Reshaping a minibinder against a Ferruginibacter lipoprotein-sorting protein

The starting design was a helical minibinder of 79 residues. It sat with its first helix, the following loop and part of its second helix against the strands and loops of its target, an outer membrane lipoprotein-sorting protein from Ferruginibacter.

Target sequence: MFKKLLFAAFAFSTITASAQTVDEIVAKNIEAMGGAAKIATLTSTKMTGSMSMQGQEIPMTFTTLHQKGSRMDIEIMGTSNYQIITPEKGYMFFPIQQMTEPKEMEAEQVAAEQGRLNVQGVFYNYKENGTTIEFIANEKVDGVQAYKLKVTRKSGKSSFSFIDAKTGFVLKTISKAKGMSGDEEDMETTLSDYKQNKDGYWFPYTITSARGPIVFETIETNIKVDENIFKN

Starting binder sequence: SRMLQMIKISFDMVKKGIFKGPGFPGDYEMVLKYLKAKGNEEKYKKYKKEEKEFKKLSKEEQMKVLEEILKELEEEEKK

Folding the sequences together gives this model.
Amino acid sequence: MFKKLLFAAFAFSTITASAQTVDEIVAKNIEAMGGAAKIATLTSTKMTGSMSMQGQEIPMTFTTLHQKGSRMDIEIMGTSNYQIITPEKGYMFFPIQQMTEPKEMEAEQVAAEQGRLNVQGVFYNYKENGTTIEFIANEKVDGVQAYKLKVTRKSGKSSFSFIDAKTGFVLKTISKAKGMSGDEEDMETTLSDYKQNKDGYWFPYTITSARGPIVFETIETNIKVDENIFKN
Amino acid sequence: SRMLQMIKISFDMVKKGIFKGPGFPGDYEMVLKYLKAKGNEEKYKKYKKEEKEFKKLSKEEQMKVLEEILKELEEEEKK
């Protein structure tokens, strides 16, 4: 009788401690990113930068209105190309590949890009957003001590986020993407060069994947966004 | 040339999964446009006839075909 009661108390304490550890790691990230009150005021972003490809600088612009739409513009040697994501649909128009009209994206592609609509990030207000976060391990990322978290969104899609144990910034994410063979493969993304823009919001100004780095020069926040830019 | 460089950039973006739309068939159409603009009627007609069969290839096979085409076109431009 006493042994059963003692075992239940230990199990309860273990579960409670694990939940508090995740909330402490998330709180550390939120504070590193400027605090909850600051993040709550973020409603739109326009991120302007470039990536290097075949010896050319390829200008890129990401314009996002929180939970309303996100538009990516890529200029390749004078040819303008775009992709649009909304909560319901996605569109793409790549004239460089001889497309003559915009095309609707497949539902699976749109679902994979839905995270772009959340300018406030996956950790801010995560419980209310239906996100589940699990602590997986302490792990080093390029010699830096990090907390590895499994992040499962409301959709059921999951990824890993690696939070710098000292600074609270996200250093790396791992998600699933289809490879050339059609098999799912892990896609790693490294986030670096964290600094504040002119309005005092924190962002990684370099995002690096197997596709190469995207380096941002300017990140504008809370600009007025005409929702018509999200229509094809 | 400028056109050939645009094709090489597009090809690399398709290989890296950045372009989700037309894919390697889109790069093939860029090659056809390039050949027409250069006045290379023999290669244009040849590759135009082969386009239907190219679209039936796997992504890996399409990539290999385009790699060989782009190598050949790049060498021809050096002359």

On the binder's first helix, Met6, Ile9 and Met13 faced a largely hydrophobic patch that included the target's Met53, Ile58, Ile76, Met77 and Ile96. In the binder's loop, Ile18 lay against the target's Met51 and Arg211, and Phe19 reached Ile76, Phe94, Ile96 and Gln97. The binder's Ser10, Asp27 and the backbone of Gly23 hydrogen-bonded to that same Gln97.

All structures and outcomes here were predictions of a structural model, plausible but never checked by experiment. Each candidate carried one or more replacements in the binder and was compared with the working design, the best one up to that point.

The first candidate was I18A, and its predicted effect was neutral. Ile18 had touched the target's Met51 and Arg211, whereas the smaller alanine reached only Arg211. Nearby, the binder's Met13 traded a contact with Ile58 for one with Ile74. The Met51 contact thus appeared dispensable, though removing it brought no benefit, and isoleucine stayed.

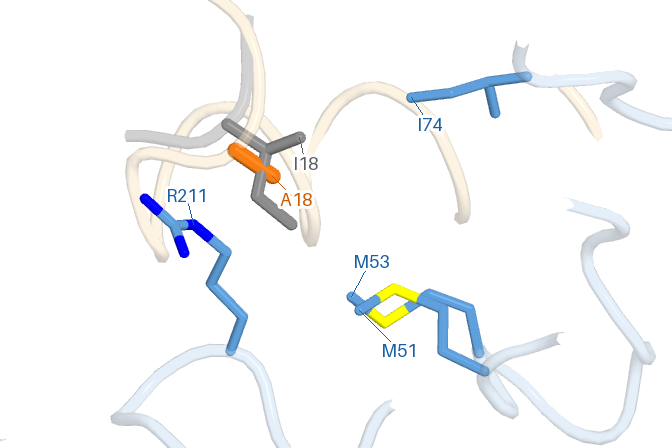
I18A beside the target's Met51, Met53, Ile74 and Arg211, with the old side chain in gray, the new one in orange and target residues in blue. Dashes in these pictures mark polar contacts in a single prediction; the text goes by what most predictions agree on, which may be fewer bonds.

I9Y had a strongly negative predicted effect. Ile9 had been nestled among the target's Met53, Gln54, Gln56, Ile58, Ile76 and Met77, and with tyrosine there the model could no longer place the binder reliably. A long, rigid ring with a polar tip probably could not fit a site suited to a compact hydrocarbon side chain. The candidate was dropped.

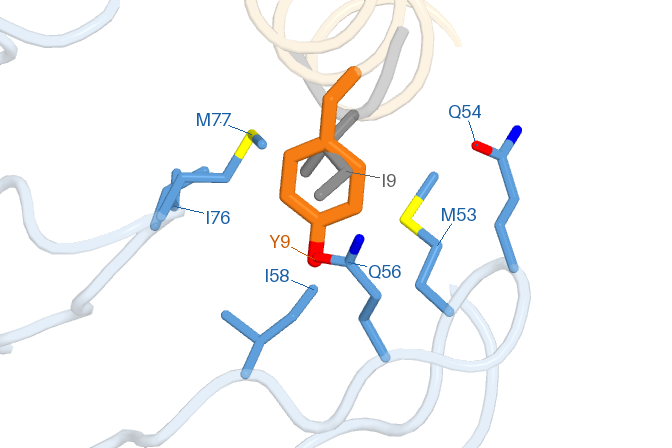
I9Y with the target's Met53, Gln54, Gln56, Ile58, Ile76 and Met77.

One helical turn along came M13Q, and the predicted effect was again strongly negative. Met13 had rested on the target's Met53, Ile58 and Ile76, while the glutamine version had no dependable binding arrangement. The two side chains are similar in length, so polarity was the likelier problem: an amide gives up hydrogen bonds to water on burial, and these neighbours offer little in return. Methionine was kept.

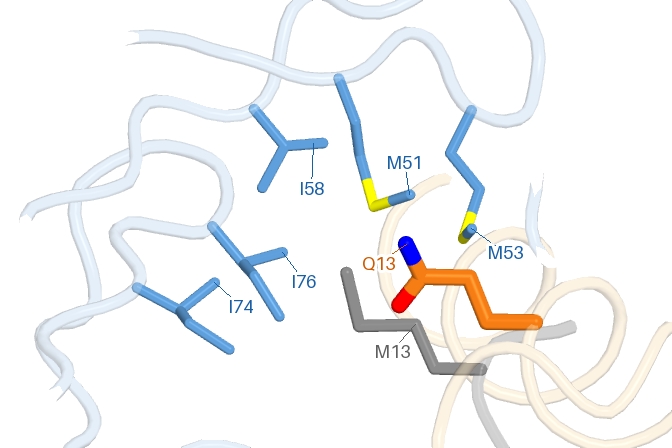
M13Q laid onto the earlier design's pose, near the target's Met51, Met53, Ile58, Ile74 and Ile76.

With I18L, the predicted effect was negligible. Leucine met the target's Met51 and Arg211 just as isoleucine had. Together with the alanine result, this suggested that the loop position was fairly indifferent to the size and branching of an aliphatic side chain. The working design was unchanged.

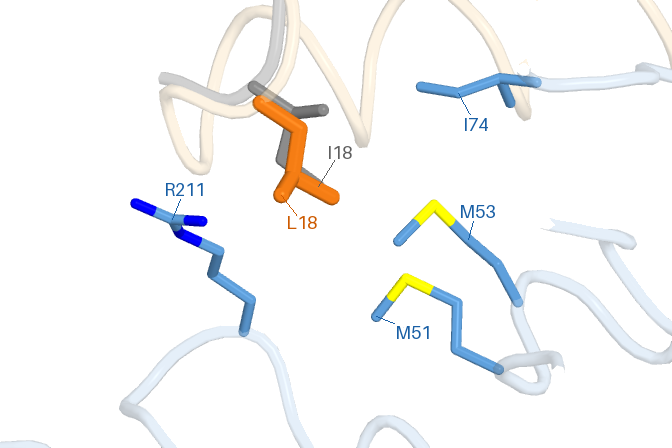
I18L near the target's Met51, Met53, Ile74 and Arg211.

The next replacement, M6K, had a positive predicted effect. Methionine had lain against the target's Met77 and Ile96, and lysine touched the same residues, so the contacts did not explain the gain. One possibility is that lysine's hydrocarbon stem preserved the packing while its charged tip was more comfortable in water. This candidate became the working design.

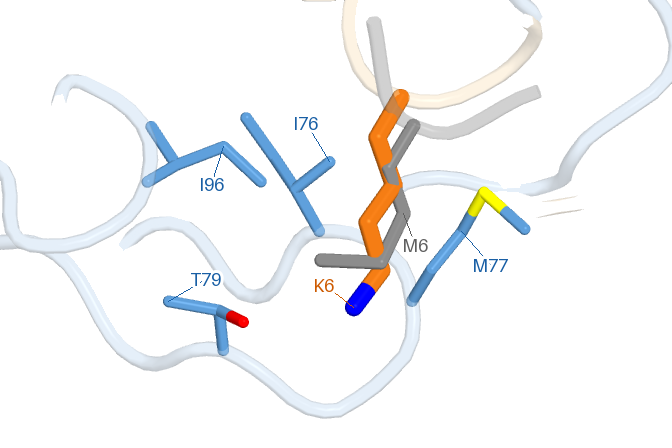
M6K with the target's Ile76, Met77, Thr79 and Ile96.

For Q5E, the predicted effect was neutral. In the working design, Gln5 hydrogen-bonded to the backbone of the target's Gln54 and leaned on Gln56 and Met77. Glutamate kept the Met77 contact and hydrogen-bonded to Gln56 instead, while the binder's Met13 picked up Ile74. One polar interaction had apparently been exchanged for another of similar worth, and the replacement was set aside.

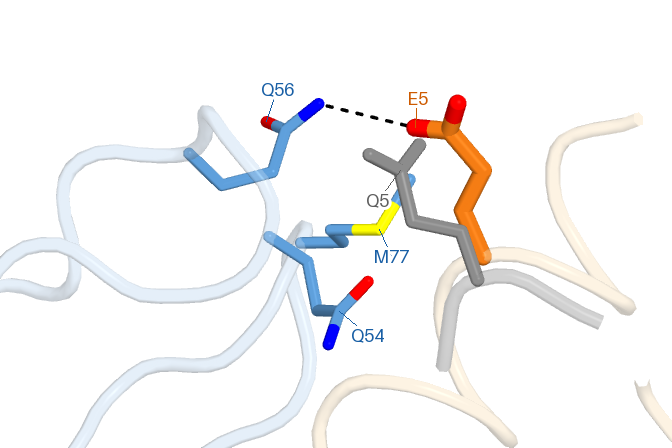
Q5E beside the target's Gln54, Gln56 and Met77.

M63Y, in the binder's fourth helix, likewise had little predicted effect. Both methionine and tyrosine lay against Met180, in a loop of the target. An aromatic ring can pair well with methionine, but here it found no additional partner, and Met63 remained.

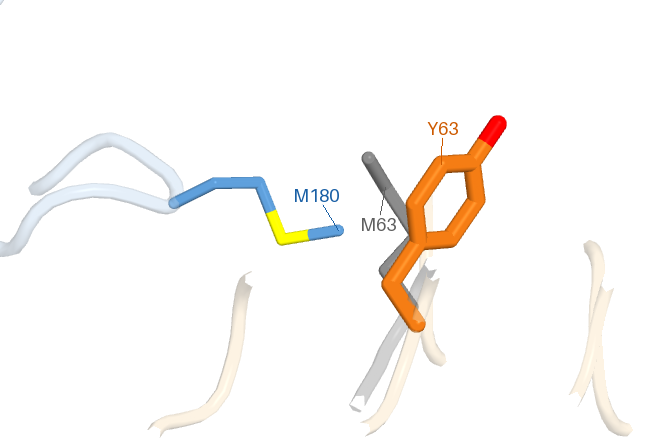
M63Y next to the target's Met180.

The predicted effect of F19E was negative. From the binder's loop, Phe19 had spread over the target's Ile76, Phe94, Ile96 and Gln97. Glutamate only grazed Phe94 and Gln97 and lost both isoleucines. Among other shifts, the binder's Lys16 lost its hydrogen bond to the backbone of Arg211, and Glu29 came against Gln98. A charged side chain was presumably a poor substitute for a broad ring on this oily surface, and phenylalanine was retained.

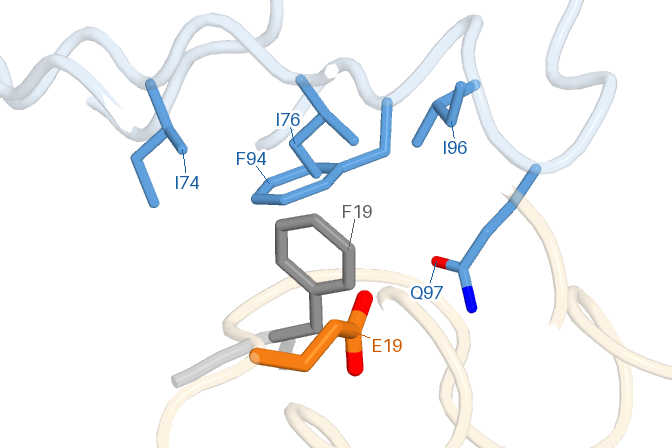
F19E with the target's Ile74, Ile76, Phe94, Ile96 and Gln97.

I9R followed, with a strongly negative predicted effect. Isoleucine's snug fit among the target's Met53, Ile58, Ile76 and their neighbours gave way to a complex that the model could not settle. Arginine and tyrosine differ in charge, but both are larger and more polar than isoleucine, which pointed to a confined hydrophobic site. Ile9 stayed.

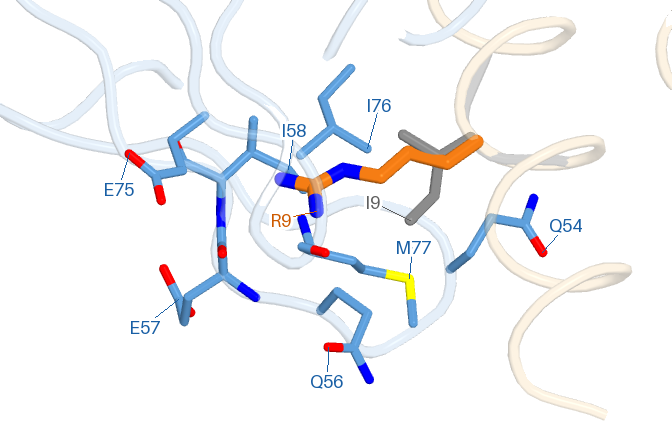
I9R laid onto the earlier design's pose, among the target's Gln54, Gln56, Glu57, Ile58, Glu75, Ile76 and Met77.

At the adjacent position, S10R also had a strongly negative predicted effect. Ser10 had hydrogen-bonded to the target's Gln97, and with arginine the binder's placement became uncertain. There may have been no room for so long a side chain, although this one replacement could not separate crowding from charge or from loss of the serine's bond. It was not carried forward.

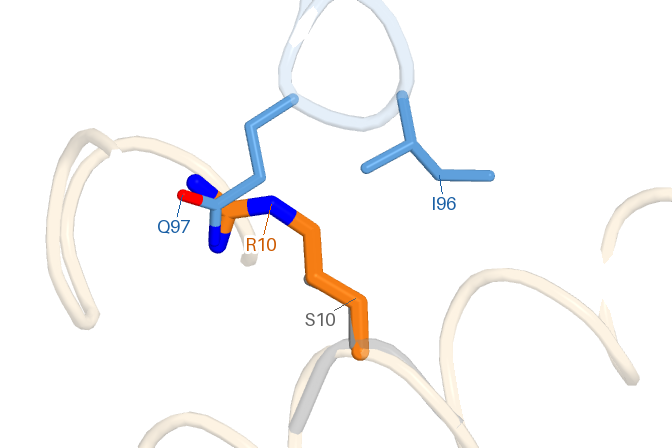
S10R laid onto the earlier design's pose, by the target's Ile96 and Gln97.

I18L was then tried again, now alongside Lys6, and the predicted effect was once more neutral. Leucine preserved the contacts with the target's Met51 and Arg211. The binder's Lys16 lost its hydrogen bond to the Arg211 backbone without evident cost, hinting that this bond mattered little. The working design kept Ile18.

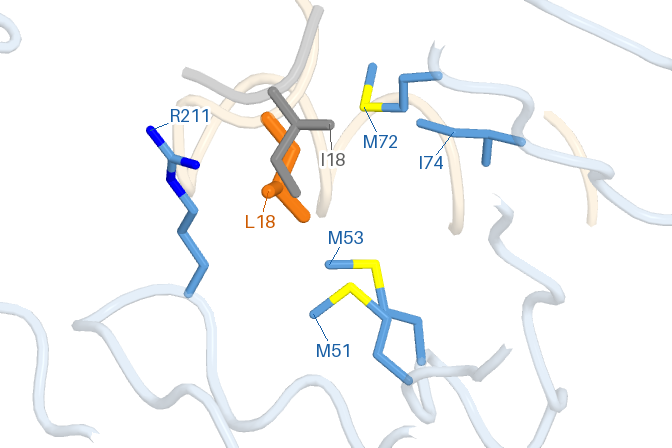
I18L with the target's Met51, Met53, Met72, Ile74 and Arg211.

K16Q, at the end of the first helix, had no appreciable predicted effect. Lys16 had touched the target's Met53 and Arg211 and made hydrogen bonds with the latter. Glutamine merely rested against Arg211. Elsewhere, the binder's Gln5 gained a hydrogen bond to Gln56, while Met13 lost Ile58 and Ile18 lost Met51. Removing a positive charge next to an arginine might seem helpful, but any benefit was apparently small or offset, and the candidate was passed over.

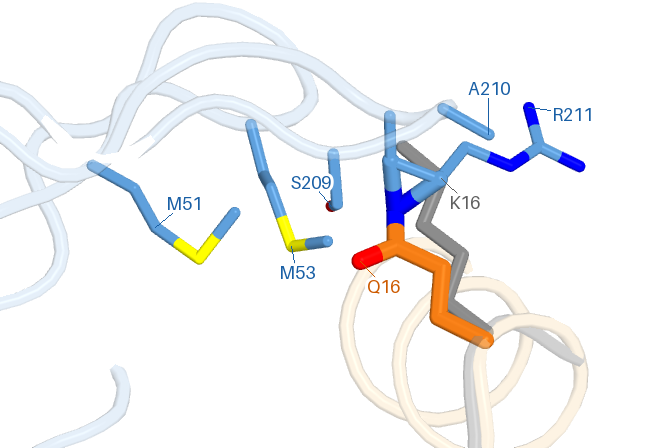
K16Q near the target's Met51, Met53, Ser209, Ala210 and Arg211.

For K20S, too, the predicted effect was neutral. Lys20, in the binder's loop, had hydrogen-bonded through its backbone to the target's Gln109. Serine only brushed Gln83, Met92, Phe94, Met105 and Gln109, and the binder's Met30 gained a contact with Gln98. The long, charged side chain did not seem essential, but shortening it offered nothing, so lysine remained.

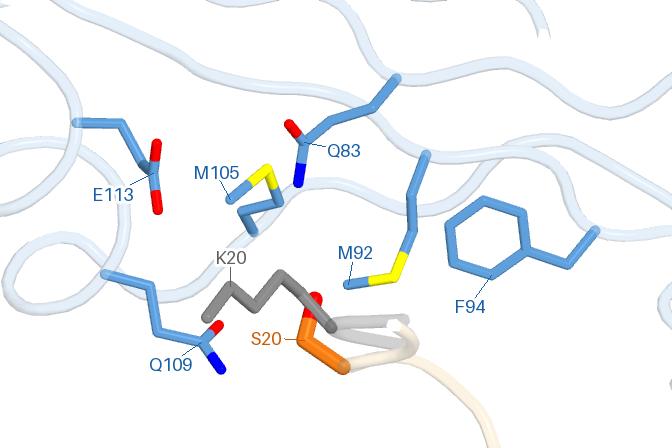
K20S with the target's Gln83, Met92, Phe94, Met105, Gln109 and Glu113.

The next candidate combined K6M and G23D, and their joint predicted effect was negative. Methionine touched the target's Met77 and Ile96 as lysine had, and Asp23 kept glycine's backbone hydrogen bond to Gln97. Farther off, the binder lost hydrogen bonds from Asp12 to Gln54 and from Lys16 to the Arg211 backbone, as well as the contact of Met13 with Ile58, while Gly17 gained a backbone bond to Arg211. Undoing the earlier gain at position 6 could have been enough to account for the decline, so the aspartate could not be blamed separately. Neither replacement was kept.

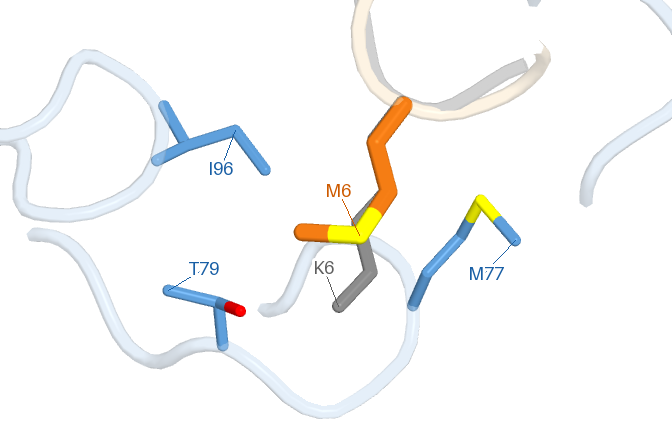
K6M beside the target's Met77, Thr79 and Ile96.

K16F produced a positive predicted effect. Phenylalanine gave up lysine's hydrogen bonds with the target's Arg211 and its contact with Met53, and lay against Ala210 and Arg211. The binder's Phe19 also gained Asn81 and Gln5 bonded to Gln56, while Met13 lost Ile58. Since glutamine had removed the charge without helping, the gain more likely came from the ring, whose flat face suits both an alanine methyl group and an arginine side chain. This became the working design.

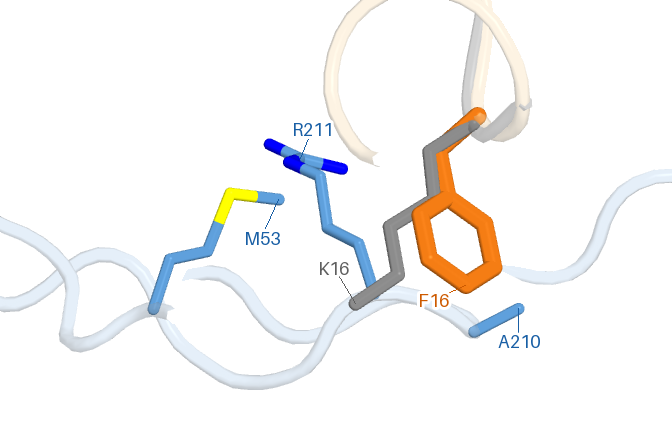
K16F with the target's Met53, Ala210 and Arg211.

Q5L and Y28W were made together, and the predicted effect was positive. Gln5 had hydrogen-bonded to the target's Gln56 and the backbone of Gln54. Leucine exchanged those bonds for close contact with both glutamines and stayed against Met77. Position 28, in the second helix, made no lasting contact with the target as either tyrosine or tryptophan. Leucine may have extended the helix's hydrophobic face, and tryptophan may have steadied the binder's fold, but neither was tested alone. Both entered the working design.

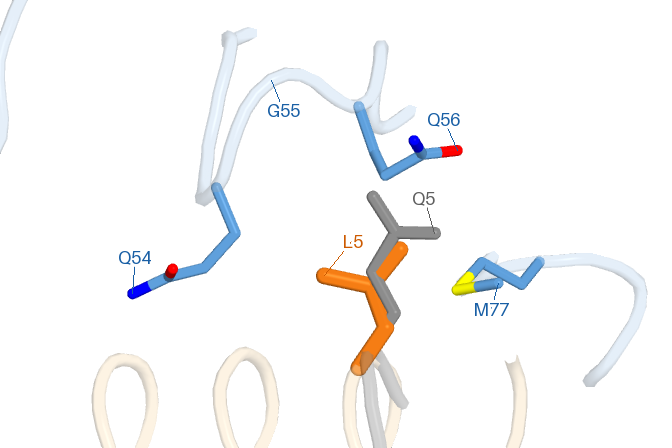
Q5L near the target's Gln54, Gly55, Gln56 and Met77.

With K52E, in the third helix, the predicted effect was neutral. Neither lysine nor glutamate engaged the target in any sustained way. The binder's Phe16 lost its contact with Ala210, but reversing a charge away from the interface otherwise seemed to matter little, and Lys52 stayed.

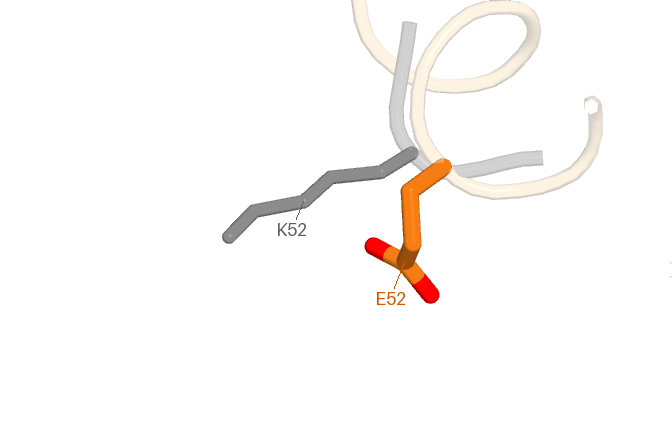
K52E, with no target residue close enough to be drawn.

The best design overall therefore carried Q5L, M6K, K16F and Y28W. It was predicted to be far better than the start, and its interface was modelled with confidence.

Final binder sequence: SRMLLKIKISFDMVKFGIFKGPGFPGDWEMVLKYLKAKGNEEKYKKYKKEEKEFKKLSKEEQMKVLEEILKELEEEEKK

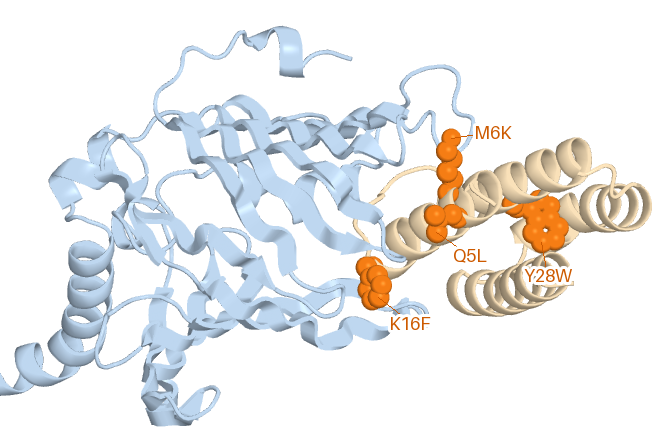
The whole final complex, with the target in pale blue, the binder in pale orange and the side chains that differ from the start as orange spheres.

For this target, the predictions favored a hydrophobic centre built from the binder's Ile9, Met13 and Phe19, covering the target's Met53, Ile58, Ile76, Phe94 and Ile96. Position 9 appeared to need a compact aliphatic side chain, position 13 a nonpolar one, and position 19 a broad hydrophobic one such as phenylalanine. Beside them, they favored keeping the small Ser10, which joined Asp27 and the Gly23 backbone in hydrogen-bonding to the target's Gln97.

Around that centre, the predictions preferred lysine at binder position 6 and an aromatic ring at position 16 against the target's Arg211. Leucine at position 5 and tryptophan at position 28 were supported only as a pair, and positions 18, 20, 52 and 63 tolerated the replacements tried. What the predictions argued against was bulky, polar side chains at positions 9 and 10, and polar or charged groups in place of Met13 and Phe19.